# Designing a minibinder against a MarR family regulator

The target is a DNA-binding MarR family transcriptional regulator from Pseudomonadota.

Target sequence: MQNKVDLVNQVDDTAEQIFESIHTLMHQYRALQFAAIRADELGLTHMEGKVLGYFSRHPGASQSDLAQHSGRDKAQLTRLIARLKEAGLLQAHADARDRRTVRLTLTAEGEALHDTLRQQGRQLAAKAMGGIAAAQRRELLQLLQQVKCNLDQPD

Starting minibinder sequence: ETLEELEAQMTPKERRRMRIMRFVFEALYKRGKLSLDKLPFSPEQMEEIMQNPRMARYFQRMLKKFFQ

Modelled complex:
């Protein structure tokens, strides 16, 4: 009985191991990034940092756009957005054509905080690539892009 | 009064708001991007800060720190 479950896990686990490794790496990366700016002293969470990044790339997006992009619980996102607005990092605007739609942008403070996190991220990425040749880095990137392309395929 | 002493008089919400502001000012200052005529605030944010005596006092002390 034990062997049947173990066998299934062993046979097809390389792809799952890669995804588990990506998850673990991103968690570690963000923890180090946040520690470098002492994010605990600011009360800034990993998810709040991700939300700031989203609106940096998509200024004027709605909360619904974020929910669709992230696939996360709407109530959780509402609370995260409220905390970021309260901290002065996000600002809301009513849509001129549909007043039920709230559009969000980073404040100047939000942009500065996001830029600081991004700079720490670049420093950590350089450290993490230590001992990995440039050709290997390019191949890794190409493989990750292929994985993403496969996930983007409609089925 | 030091910035830490002012923080002690604040609610947790006020403290988080002002600690984040201080962090951002320090980051902009280190990059040479902090100036009095282009502070990183909307008029609405400035009004919110100035209407709260605790936050207004902290903000004025921060300006002294960075522009003295």
């Amino acid at each position: 009985m034990q062997n049947k479950v173990d066998l299934v896990n062993q046979v097809d686990d390389t792809a799952e191991q890669i995804f588990e490794s990506i998850h673990t790496l991103m968690h570690q990366y963000r923890a180090l990034q946040f520690a470098a700016i002492r994010a605990d002293e600011l009360g800034l969470t990993h998810m709040e940092g991700k939300v700031l990044g989203y609106f940096s790339r998509h200024p004027g997006a709605s909360q619904s756009d974020l929910a669709q992009h992230s696939g996360r619980d709407k109530a959780q996102l509402t609370r995260l957005i409220a905390r970021l607005k309260e901290a002065g990092l996000l600002q809301a605007h009513a849509d001129a054509r549909d007043r039920r739609t709230v559009r969000l942008t980073l404040t100047a403070e939000g942009e500065a905080l996001h830029d600081t996190l991004r700079q720490q991220g670049r420093q950590l990425a350089a450290k993490a690539m230590g001992g990995i040749a440039a050709a290997q880095r390019r191949e890794l990137l190409q493989l990750l892009q292929q994985v993403k392309c496969n996930l983007d395929q409609p089925d | 009064e030091t910035l830490e002493e002012l923080e002690a008089q604040m609610t947790p919400k006020e403290r988080r708001r002002m600690r984040i502001m201080r962090f951002v000012f320090e980051a902009l200052y280190k990059r040479g991007k902090l100036s009095l005529d282009k502070l990183p605030f909307s008029p609405e944010q400035m009004e919110e800060i100035m209407q709260n005596p605790r936050m207004a006092r902290y903000f004025q002390r921060m300006l002294k720190k960075f522009f003295q």

Nothing here was measured in a laboratory; all structures and effects on binding are computed.

## Round 1: K13V

What does K13V, in the binder's second helix, do?

Prediction: The variant scores level with the parent sequence, the best design so far, and is not kept. Valine still rests against target E86 but cannot form lysine's salt bridge with it. Nearby, binder R19 gains a hydrogen bond to the target backbone as binder R16 loses one. The salt bridge appears dispensable.

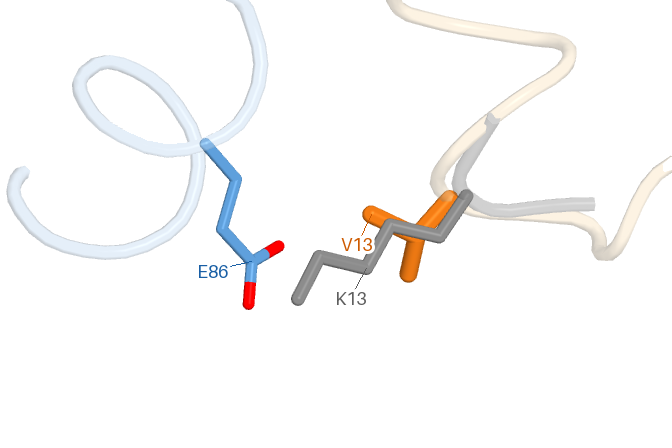
K13V beside target E86, with the old side chain in gray, the new one in orange and the target in blue. The close-ups each come from a single predicted structure, whose polar contacts are dashed; the discussion ignores those that don't recur across predictions.

## Round 2: R16K + F41M

How does the binder respond to R16K in helix 2 with F41M in the following loop?

Prediction: It is predicted to bind worse, and the parent sequence stays. Binder R16 forms a salt bridge with target E48 and hydrogen bonds to the backbone of target L42, G43 and R83. Lysine retains the bridge but bonds only to G43, plausibly because its amine cannot span what arginine's guanidinium does. Binder M41 also gives up phenylalanine's contact with target E109, so either replacement could be responsible.

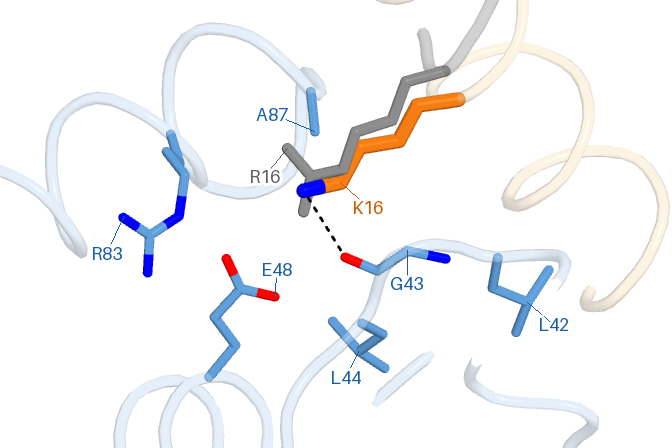
R16K among target L42, G43, E48 and R83.

## Round 3: R16T

What if binder position 16 takes threonine instead?

Prediction: R16T scores far below the parent sequence and is dropped. No reliable bound arrangement emerges. Short, neutral threonine probably cannot reach the target backbone or pair with target E48 as arginine does.

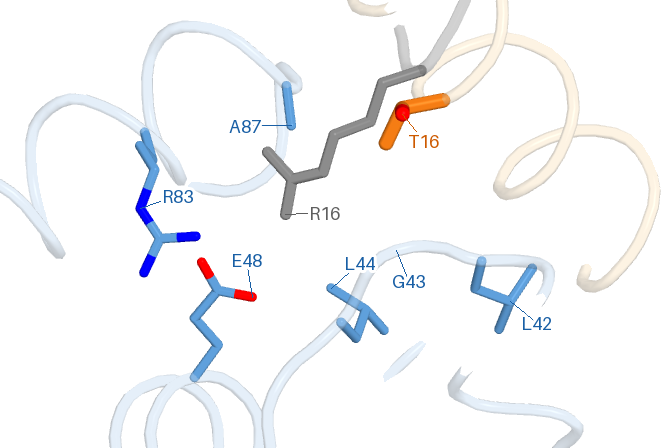
R16T with target L42, G43, E48 and R83.

## Round 4: R17Y

What follows from R17Y, one step along helix 2?

Prediction: The variant is a much poorer predicted binder and is set aside. Binder R17 lies against target A87 and G88 and forms a salt bridge with target E109. Tyrosine's contacts are unknown because the binder's placement becomes uncertain, but a bulky, uncharged ring may fit badly beside this acidic surface.

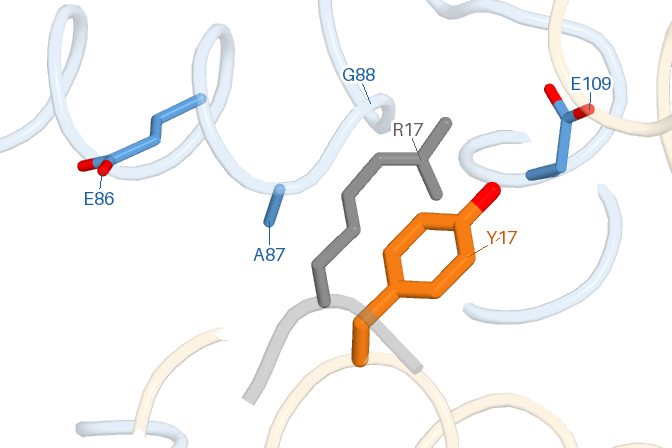
R17Y near target E86, A87, G88 and E109.

## Round 5: V24I + P40L

How do V24I in helix 2 and P40L in the loop fare together?

Prediction: The pair is computed to be unfavorable, and neither is carried forward. Binder position 24 moves from target E109 to A112 and L113, while position 40 leaves target A108 and E109 for A112. Binder L28 loses its own contact with A112, though binder R31 gains a salt bridge with target D115. Removing proline may loosen the loop, but the contacts offer no clear explanation.

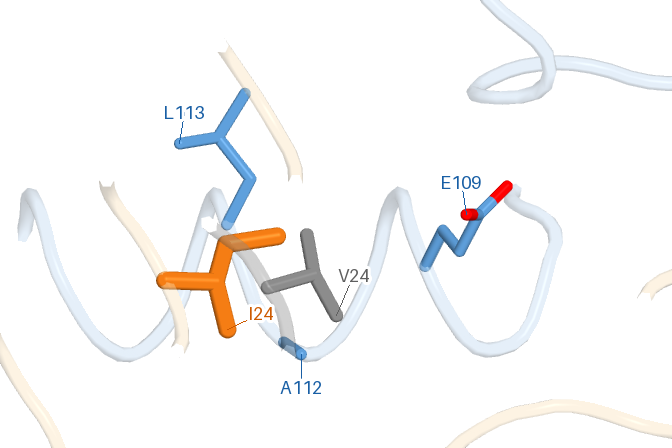
V24I with target E109, A112 and L113.

## Round 6: R17E + A27S + F41M

What happens with R17E and A27S in helix 2, plus F41M in the loop?

Prediction: Binding is predicted to be far worse, so the parent sequence stands. The complex cannot be modelled with confidence. Charge reversal is a likely cause, since binder E17 would face target E109, arginine's former partner. Changing binder A27, at the edge of target T116, and binder F41, against E109, may also contribute.

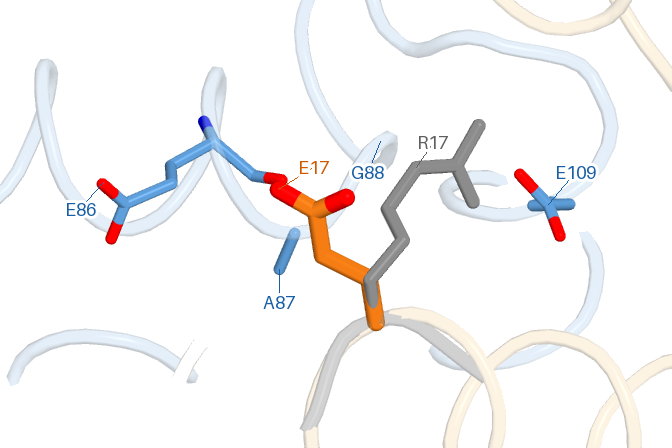
R17E, laid onto the parent sequence's pose, near target E86, A87, G88 and E109.

## Round 7: R19I + I20E

What is the effect of the neighboring helix 2 replacements R19I and I20E?

Prediction: They score far below the parent sequence and are discarded. Binder R19 only grazes target E41 and L42, whereas I20 nestles against target L42 and L89. The variant has no dependable placement. Burying a carboxylate between leucines is costly, which makes I20E the likelier cause, although it is not tested alone.

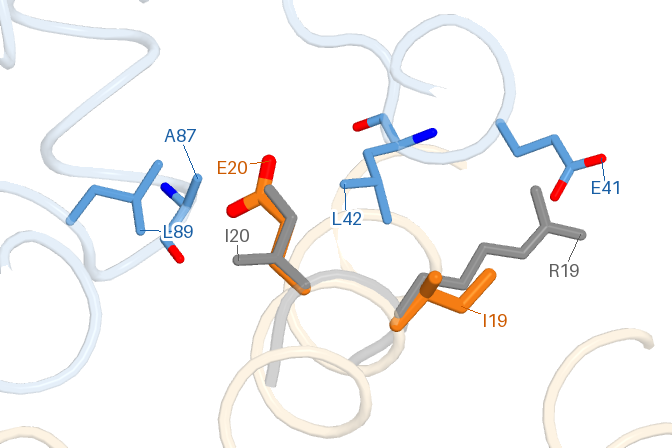
R19I + I20E, overlaid on the parent sequence's pose, with target E41, L42, A87 and L89.

## Round 8: R31K + P40I + F41D

How does R31K, late in helix 2, combine with P40I and F41D in the loop?

Prediction: The combination is computed to be strongly unfavorable and is not kept. In the parent sequence, R31 skims target D115 and Q119, while P40 and F41 both lean on target E109. The new contacts cannot be trusted, but aspartate may repel E109, and losing proline may reshape the loop.

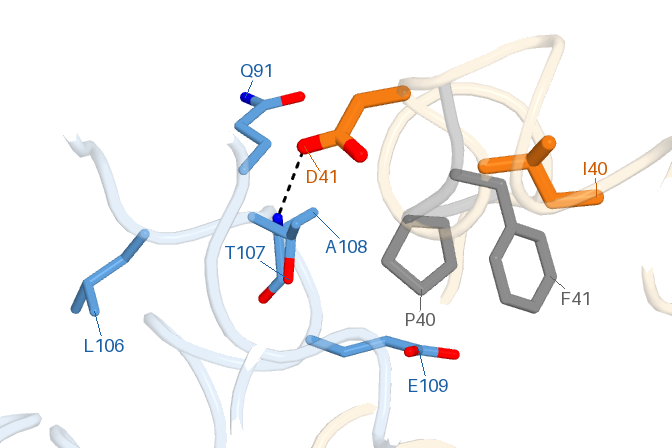
P40I + F41D near target T107, A108 and E109.

## Round 9: R16K + F23E + R31G

What comes of R16K, F23E and R31G, all in helix 2?

Prediction: The variant is a far poorer predicted binder and is rejected. It finds no convincing position on the target. Binder F23 normally covers a largely nonpolar patch formed by target I37, L42, L113 and T116, where glutamate is probably unwelcome. Lysine's more limited hydrogen bonding and glycine's tendency to weaken helices could add to the loss.

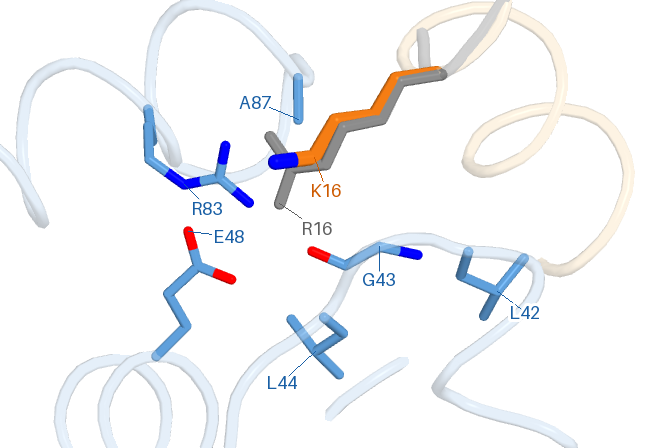
R16K, placed on the parent sequence's pose, with target L42, G43, E48 and R83.

## Round 10: A27Q + F41I

What do A27Q in helix 2 and F41I in the loop do together?

Prediction: The variant is predicted to bind better and becomes the parent sequence. Binder Q27 settles against target T116, which alanine scarcely reaches. Binder I41 preserves the contact with target E109, and binder M21 now joins it there. Glutamine's extra reach may help, as may a better-fitting loop, but the two effects cannot be separated.

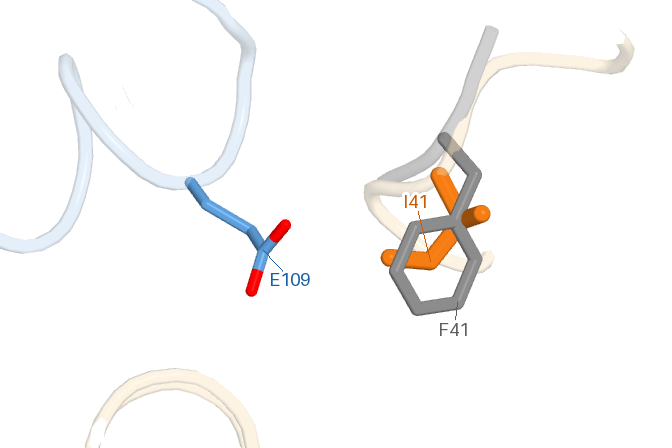
F41I beside target E109.

## Round 11: R17K

How does the new parent sequence respond to R17K in helix 2?

Prediction: The variant scores below it, so R17 stays. Both side chains are positive and both contact target A87; arginine's earlier salt bridge with target E109 is already absent in this parent sequence. The contacts do not explain the decline, though it suggests that arginine offers more than charge.

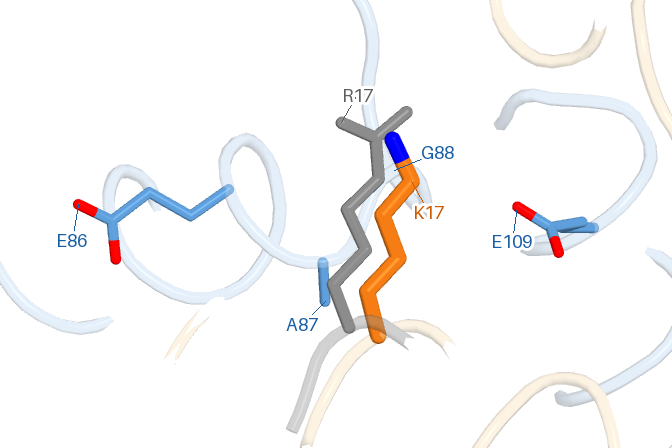
R17K with target E86, A87, G88 and E109.

## Round 12: F23S

What does F23S do in the middle of helix 2?

Prediction: It is computed to be highly unfavorable and is dropped. Serine still touches target L42 but loses the ring's contacts with target I37, L113 and T116. New hydrogen bonds elsewhere do not compensate. This lone replacement suggests that covering the nonpolar patch is central to the interface.

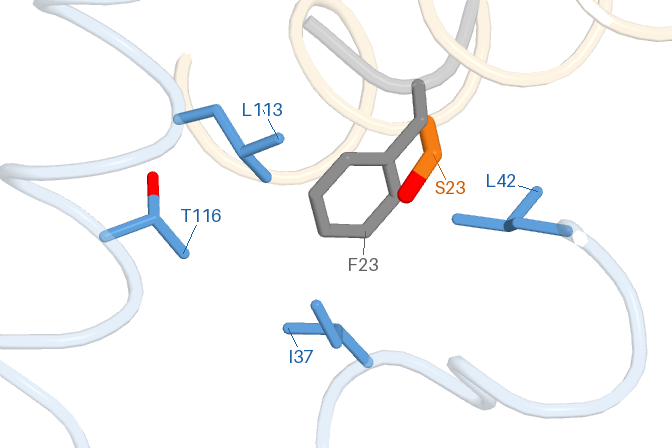
F23S facing target I37, L42, L113 and T116.

## Round 13: R16M + Q27L

What if helix 2 takes R16M and Q27L?

Prediction: The variant is predicted to bind much worse, and neither replacement is kept. Binder M16 rests on target A87, without arginine's backbone hydrogen bonds or its salt bridge to target E48. Binder L27 still meets target T116, although binder F23 no longer does. The lost polar network is the likeliest cause, consistent with the earlier replacements at position 16.

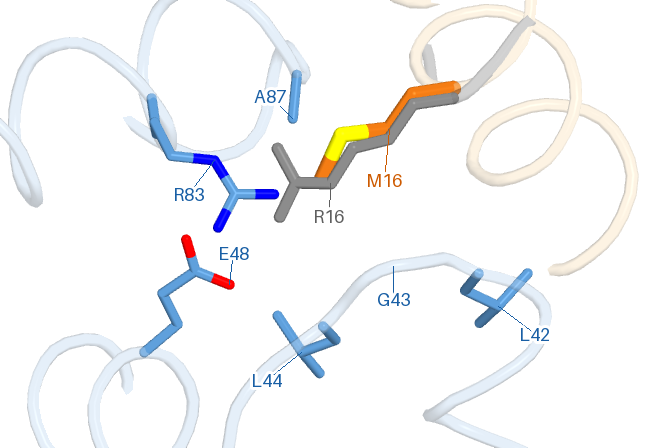
R16M among target G43, E48, R83 and A87.

## Round 14: M21R + Q27S

How do the helix 2 replacements M21R and Q27S fare?

Prediction: They score far below the parent sequence, which stays. Binder R21 turns methionine's packing against target E109 into a salt bridge, but S27 hardly reaches target T116. Binder V24 also shifts off E109, and binder P40 leaves target A108. The new charge pair apparently cannot make up for the disturbed packing.

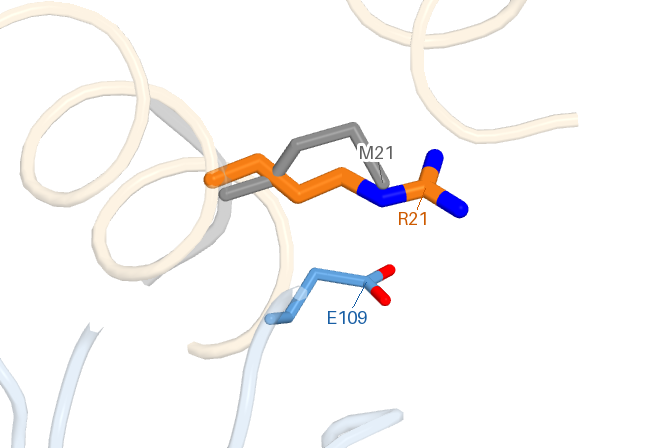
M21R next to target E109.

## Round 15: R16A

What is the effect of R16A alone in helix 2?

Prediction: It gives a much poorer predicted binder and is discarded. How this variant would sit on the target is unresolved. A methyl group can supply neither the salt bridge to target E48 nor the hydrogen bonds to the backbone, which supports reading binder R16 as an anchor.

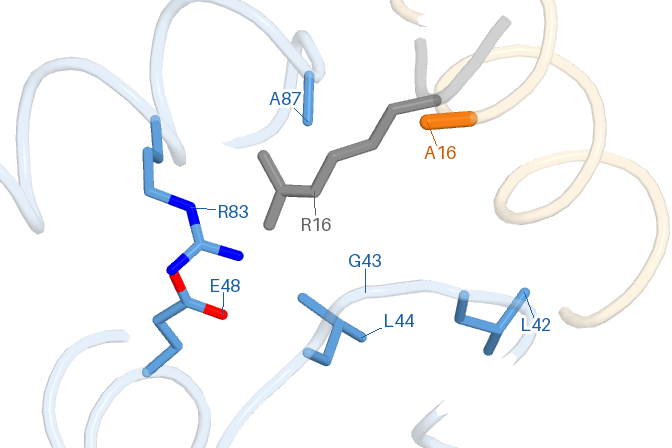
R16A with target L42, G43, E48 and R83.

## Round 16: R19H + I20V + F23A

What happens when helix 2 carries R19H, I20V and F23A?

Prediction: The set is computed to be very unfavorable and goes no further. Binder position 19 remains peripheral. Binder V20 keeps target L89 but loses L42, and binder A23 reaches only target L42. Smaller side chains probably leave the nonpolar surface underfilled, echoing F23S.

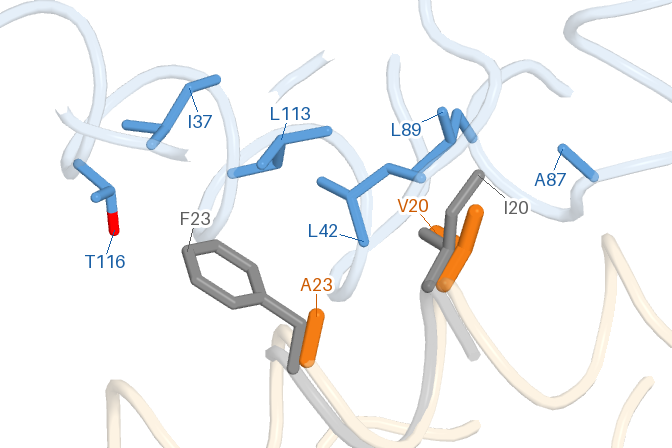
I20V + F23A with target I37, L42, L89, L113 and T116.

## Round 17: K13V + V24I + L28Y

What results from K13V, V24I and L28Y, spread along helix 2?

Prediction: The variant scores above the parent sequence, and all three are carried forward. Binder V13 again touches target E86 without a salt bridge. Binder I24 keeps target E109 and adds L113. Where leucine only brushed target A112, binder Y28 lies against it and hydrogen bonds to target D115. Target R38 also engages binder F23 and E26.

K13V alone was neutral and V24I belonged to an unfavorable pair, so tyrosine is a plausible source of the gain, but no variant isolates it.

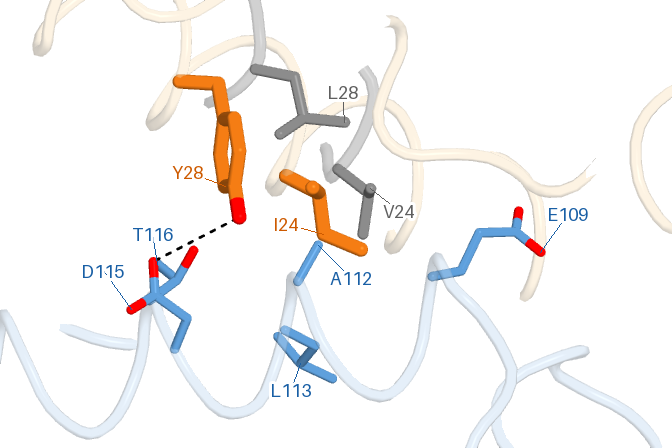
V24I + L28Y with target E109, A112, L113 and D115.

## Round 18: Q45S

What does Q45S, in the binder's third helix, do?

Prediction: It yields a better predicted binder and is kept. In the parent sequence, glutamine lies against target T107 and E109; serine instead hydrogen bonds to E109. Binder K33 also gains a salt bridge with target D115. The compact hydroxyl side chain may suit this spot better than the longer amide.

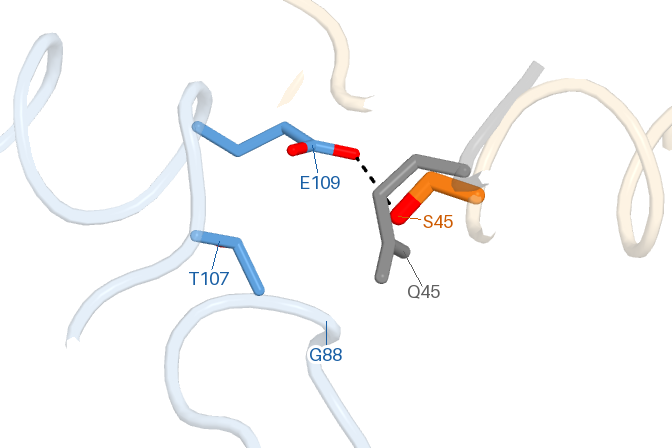
Q45S near target G88, T107 and E109.

## The final design

The best design overall comes from round 18 and carries K13V + V24I + A27Q + L28Y + F41I + Q45S. It is predicted to bind far better than the start, and its interface is modelled with confidence.

Final sequence: ETLEELEAQMTPVERRRMRIMRFIFEQYYKRGKLSLDKLPISPESMEEIMQNPRMARYFQRMLKKFFQ

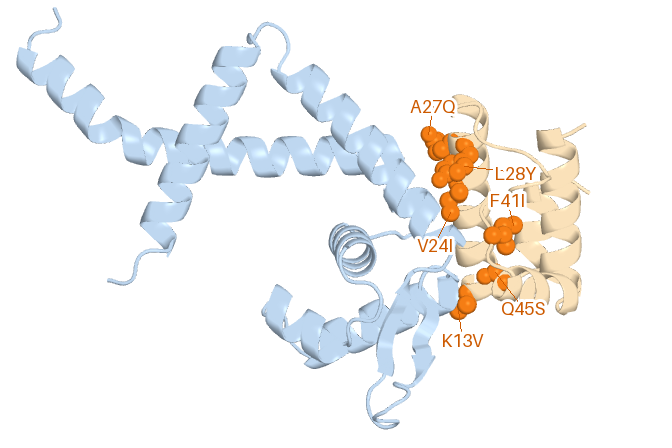
The final complex, with the target in pale blue, the binder in pale orange and side chains that differ from the start as orange spheres.

## What this target wants from a binder

The predictions favor an interface carried by binder helix 2. Position 16 needs arginine, which pairs with target E48 and bonds to the backbone of target L42, G43 and R83. Position 17, against target A87, prefers arginine even to lysine. Large nonpolar side chains belong at binder positions 20 and 23: isoleucine on target L42 and L89, and phenylalanine across target I37, L42, L113 and T116.

Around this core, the predictions favor binder I24 on target L113, binder Q27 on target T116 and Q120, and binder Y28 on target A112 and D115. Target E109 suits packing from binder I41 and a hydrogen bond from binder S45. Of these replacements, only Q45S is tested alone. Binder position 13 accepts lysine or valine.

The predictions argue against replacing either arginine or shrinking the nonpolar core. On the weaker evidence of combined replacements, they also disfavor acidic residues at binder positions 17, 20, 23 and 41, and the loss of binder P40. An added salt bridge is no guarantee of better predicted binding when packing is lost around it.